# Side-chain replacements in a nanobody against a DUF3237 protein

The target is a DUF3237 domain-containing protein from Onygenales.

Target sequence: MSGFPSLEPAFTIQVKIQPPTAIGIAARGTQLMVTPMISGTVKSENSFTPVFNGEFVGQGNDYIYVDPDGKHLRLNAHGVIKTTDDATVYLNYTGIVDMTPALSSILSGESESTVTPFGNSFTHLTFQTGNEKYASLETGVWVAAGHFIYVKGNPTIVEYKVSKVTYKD

Starting nanobody, numbered sequentially along the chain: ELQLVESGGGLVQAGGSLTVSCAASGFTFDFVNMHWSRQAPGKERELVATILISGNTLYADTVKGRFTISRDNAKNTLYLQMNSLKPEDTAMYYCARLDSGDDDYDYWGQGTQVTVSG

All structures and binding changes here are a computational model's predictions, not experimental observations.

## 1. Positions 29 and 33

Replacing F with I at position 29 and N with S at position 33, both in the binder's CDR1, is expected to raise affinity. Neither residue at 29 holds a steady target contact. N33 hydrogen-bonds to target Q14 and E159, while the shorter S33 keeps only the Q14 bond.

Nearby, binder D30 gains a salt bridge with target K43, and binder I53 gains a backbone hydrogen bond to target Q14 and contact with T41. The loops may settle more closely against the target, though neither replacement can be credited alone. Both are carried forward.

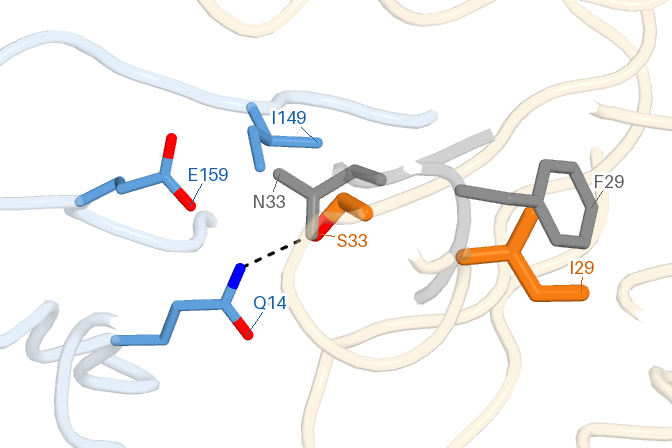
F to I at position 29 and N to S at position 33, with old side chains gray, new ones orange, and target Q14, I149 and E159 blue. These views use one predicted model apiece and draw its polar contacts as dashes; a bond that most other predictions lack is treated as absent in the text.

## 2. Position 54

When S to E at position 54 is modeled, the complex is about as stable as with the best design so far. Both CDR2 side chains rest against target T41, although binder I53 loses its contact there. The added carboxylate finds no salt bridge, and S54 stays.

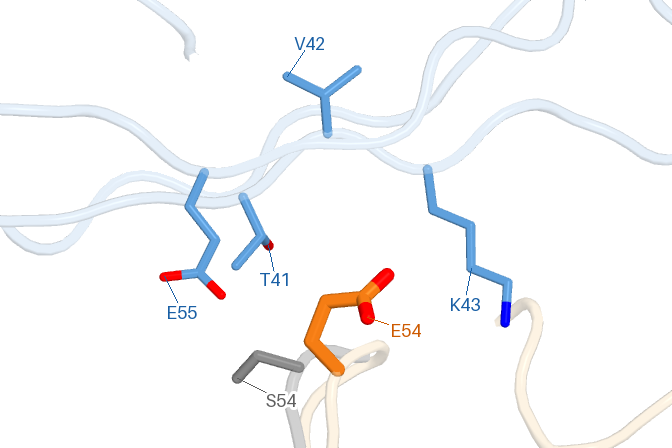
S to E at position 54, with target T41, V42, K43 and E55.

## 3. Position 31

Swapped into the best design so far, F to M at position 31 boosts predicted binding. In CDR1, F31 lies against target K43 and N46, whereas M31 lies against K43 and E45. Flexible methionine may fit the aliphatic stems of these charged residues better than a rigid ring does. The gain comes despite binder framework R71 now sitting near the similarly charged target K43. M31 is carried forward.

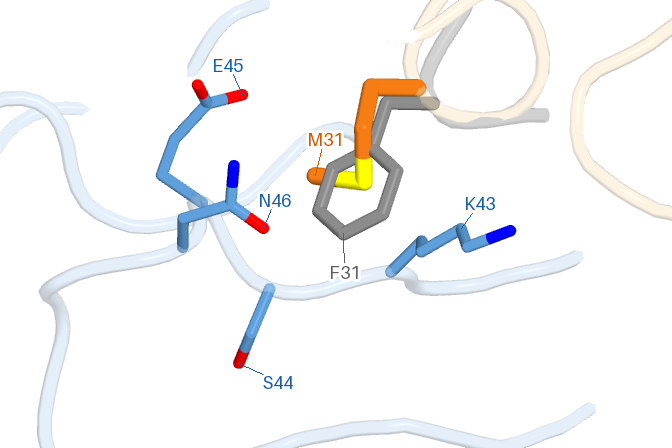
F to M at position 31, with target K43, S44, E45 and N46.

## 4. Position 98

With L to F at position 98, computed binding strength seems lower than for the best design so far. Both CDR3 side chains contact target V115, so the contacts alone do not explain the loss. Leucine's branched shape may suit this small hydrophobic partner better than a flat ring. L98 stays.

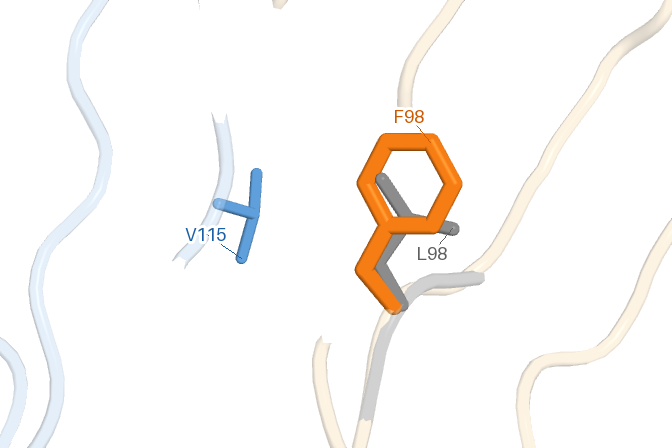
L to F at position 98, with target V115.

## 5. Position 32

V to S at position 32 in the binder is expected to leave affinity essentially intact. V32 in CDR1 only grazes target K161, and serine has no lasting target contact. A main-chain hydrogen bond appears between binder S100 and target F118 without a net benefit. V32 is retained.

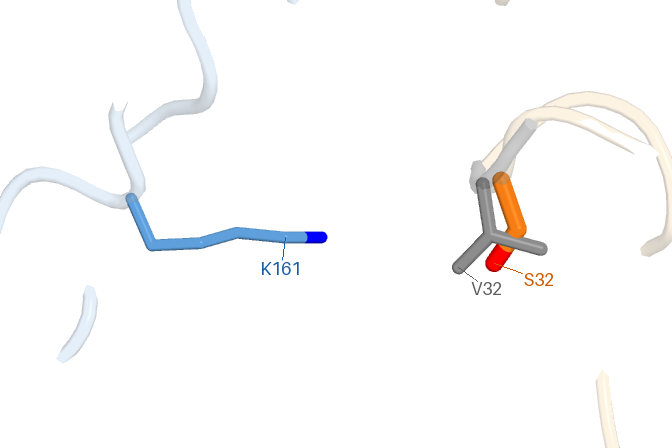
V to S at position 32, with target K161.

## 6. Positions 98 and 100

When L to M at position 98 and S to D at position 100 are modeled together in CDR3, the complex is destabilized. M98 meets target V115 as leucine does. S100 skims target P117 and F118, and D100 adds only a faint contact with T116. A poorer fit at V115 or an unpaired charge beside a hydrophobic loop could be responsible. Neither replacement is kept.

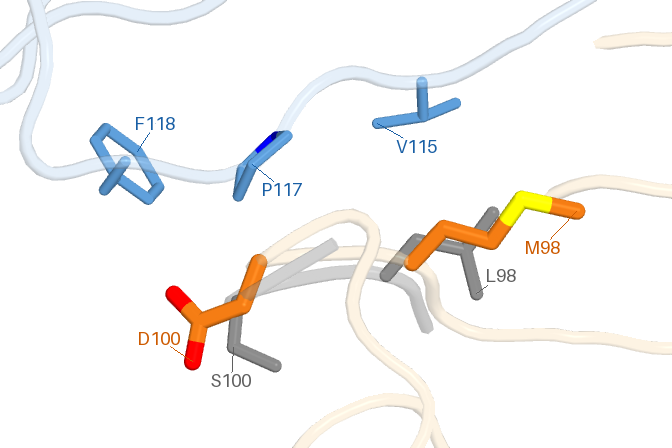
L to M at position 98 and S to D at position 100, with target V115, P117 and F118.

## 7. Positions 31 and 50

Introduced together, M to H at position 31 and T to W at position 50 severely impair predicted binding. Beforehand, M31 rests on target K43 and E45, and T50 in CDR2 lightly brushes target I149 and V151. The variant cannot be placed reliably, so its contacts are unknown. Tryptophan may be too bulky here, but histidine could also contribute. Both are dropped.

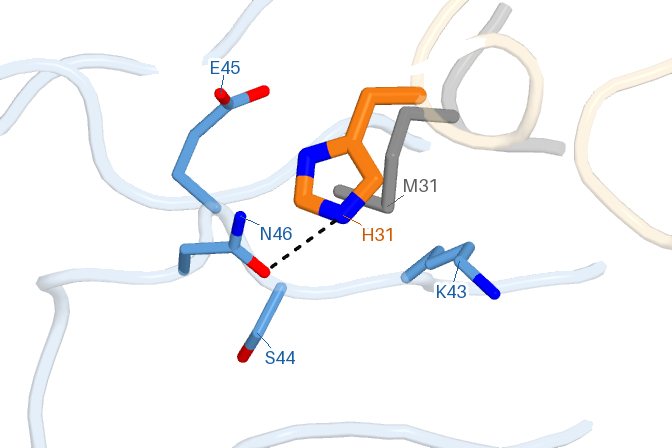
M to H at position 31, with target K43, S44, E45 and N46.

## 8. Position 99

For D to S at position 99, predicted binding strength seems lower than for the best design so far. Either CDR3 residue makes only marginal contact with target F118 and H147. Binder S33 gains a hydrogen bond to target E159, binder L47 gains contact with target T114, and binder R71 is no longer close to target K43. These apparently helpful shifts leave the loss unexplained. D99 stays.

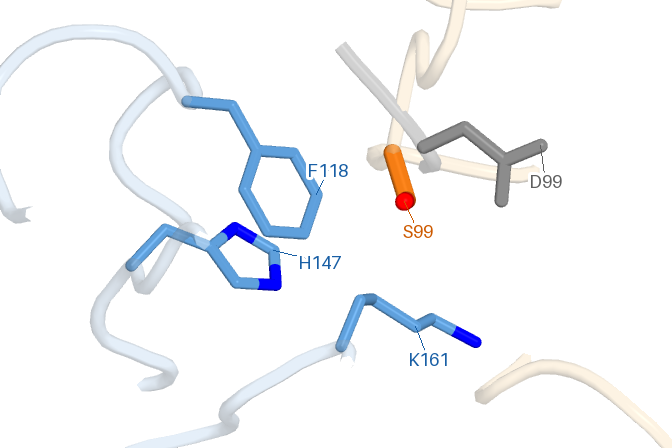
D to S at position 99, with target F118, H147 and K161.

## 9. Position 53

I to F at position 53 in the binder's CDR2 is expected to leave affinity about the same. The ring covers target T12, Q14, T41 and K43 as isoleucine does, but the backbone hydrogen bond to Q14 disappears. Binder D30 also loses its salt bridge, and binder M31 its contact with target E45. A larger contact surface and less repulsion between binder R71 and target K43 may compensate. I53 is retained.

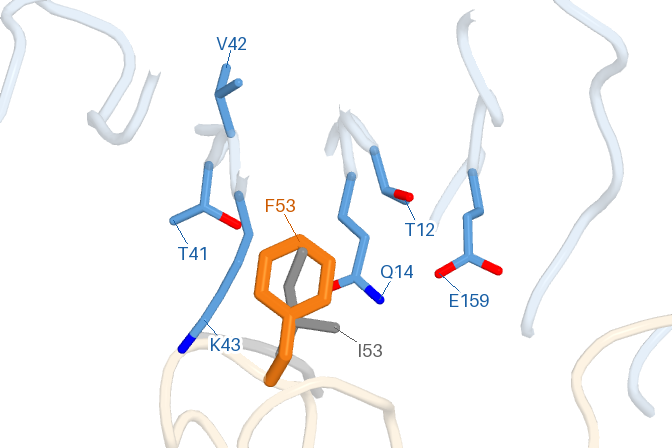
I to F at position 53, with target T12, Q14, T41 and K43.

## 10. Positions 30 and 54

When D to R at position 30 and S to T at position 54 are modeled, the complex is strongly destabilized. D30 in CDR1 holds target K43 through a salt bridge and a backbone hydrogen bond. R30 loses both and sets a positive charge beside the lysine, while T54 preserves serine's contact with target T41. Charge reversal is the likelier cause, although it is not tested alone. Neither replacement is kept.

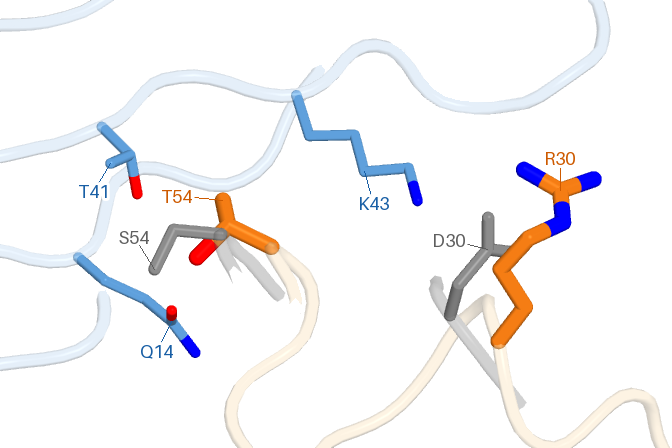
D to R at position 30 and S to T at position 54, with target Q14, T41 and K43.

## 11. Positions 53 and 100

Swapped into the best design so far, I to N at position 53 and S to F at position 100 do not appreciably alter predicted binding. N53 gives up isoleucine's contacts with target T12 and T41, but hydrogen-bonds to Q14 and stays against K43, adding a backbone bond there. Polar bonding may make up for lost packing. F100 grazes target P117 and loses serine's light contact with F118. The pair is not adopted.

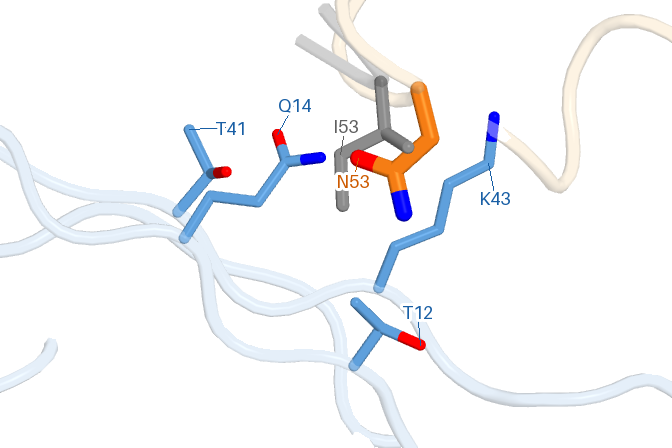
I to N at position 53, with target T12, Q14, T41 and K43.

## 12. Positions 33 and 58

With S to Y at position 33 and L to T at position 58, computed binding seems far weaker than for the best design so far. S33 hydrogen-bonds to target Q14, and L58 in CDR2 leans on target V151 and N154. No dependable arrangement emerges for the variant. Tyrosine may crowd the space near Q14, threonine may cover V151 poorly, or both. S33 and L58 stay.

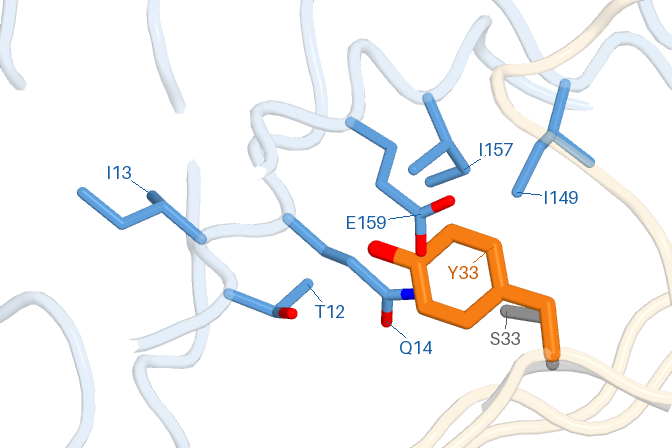
S to Y at position 33, laid onto the earlier design's pose, with target T12, I13, Q14, I149, I157 and E159.

## 13. Position 59

Y to F at position 59 in the binder is expected to leave affinity roughly unchanged. Both CDR2 residues hydrogen-bond to target N154 through their backbone, which probably explains why the hydroxyl is dispensable. Y59 is retained.

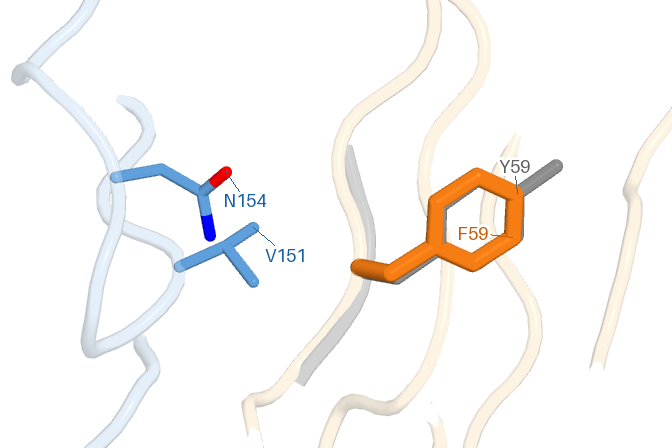
Y to F at position 59, with target V151 and N154.

## 14. Position 52

When L to Y at position 52 is modeled, the complex is greatly destabilized. L52 in CDR2 nestles against target Q14 and I157, whereas the tyrosine variant has no trustworthy placement. Here the loss traces to a single replacement, and the site plausibly lacks room for a long aromatic side chain with a polar tip. L52 stays.

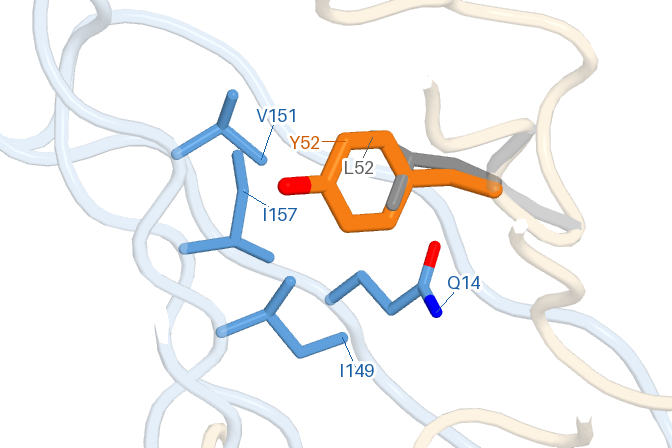
L to Y at position 52, laid onto the earlier design's pose, with target Q14, I149, V151 and I157.

## 15. Position 53

Placed in the best design so far, I to T at position 53 makes little difference to predicted binding. T53 still touches target Q14 and hydrogen-bonds to it, but trades isoleucine's packing against T12, T41 and K43 for a backbone bond to K43. Binder M31 loses contact with target K43 and gains a backbone bond to K161, while binder S33 gains a hydrogen bond to target E159. The exchanges appear to balance, and I53 stays.

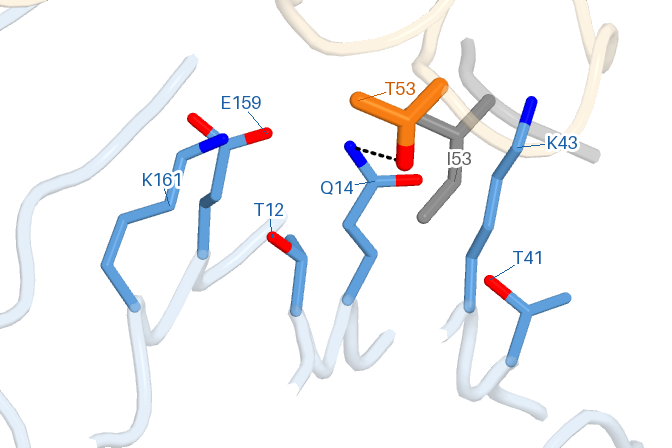
I to T at position 53, with target T12, Q14, T41, K43, E159 and K161.

## The best design and what the target favors

The best design overall is variant 3, which combines F to I at position 29, F to M at position 31 and N to S at position 33. It is predicted to bind far better than the starting nanobody, with a confidently modeled interface.

Final sequence: ELQLVESGGGLVQAGGSLTVSCAASGFTIDMVSMHWSRQAPGKERELVATILISGNTLYADTVKGRFTISRDNAKNTLYLQMNSLKPEDTAMYYCARLDSGDDDYDYWGQGTQVTVSG

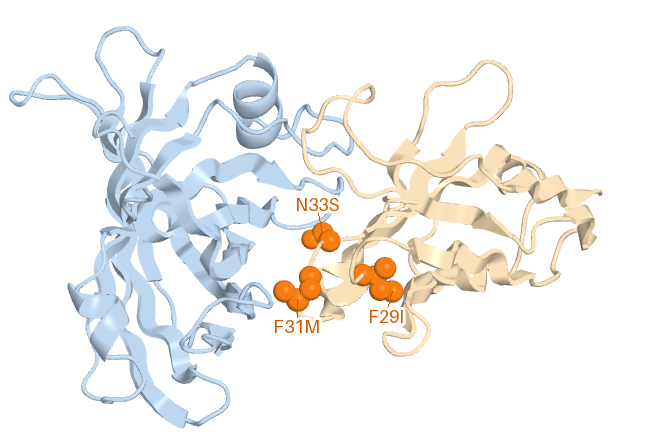
The whole final complex, with the target pale blue, the binder pale orange, and side chains that differ from the start as orange spheres.

The predictions favor a binder whose CDR1 and CDR2 engage the target strands around Q14 and K43. In CDR1, that means an acidic residue at 30 to pair with target K43, flexible methionine over phenylalanine at 31, and probably a small hydrogen-bonding residue at 33. The evidence for 30 and 33 comes from paired replacements.

Leucine is favored at binder position 52, against target Q14 and I157, and at 98, against target V115. Binder L58 covers target V151, though its contribution is not isolated, and aspartate is preferred to serine at 99 for no evident structural reason. Position 53 accepts either hydrophobic packing or polar bonding, and positions 32, 54 and 59 tolerate the single replacements tried.

The predictions argue against tyrosine at binder position 52 and phenylalanine at 98. Less directly, they also disfavor bulky aromatics at 33 or 50 and a positive charge at 30 facing target K43.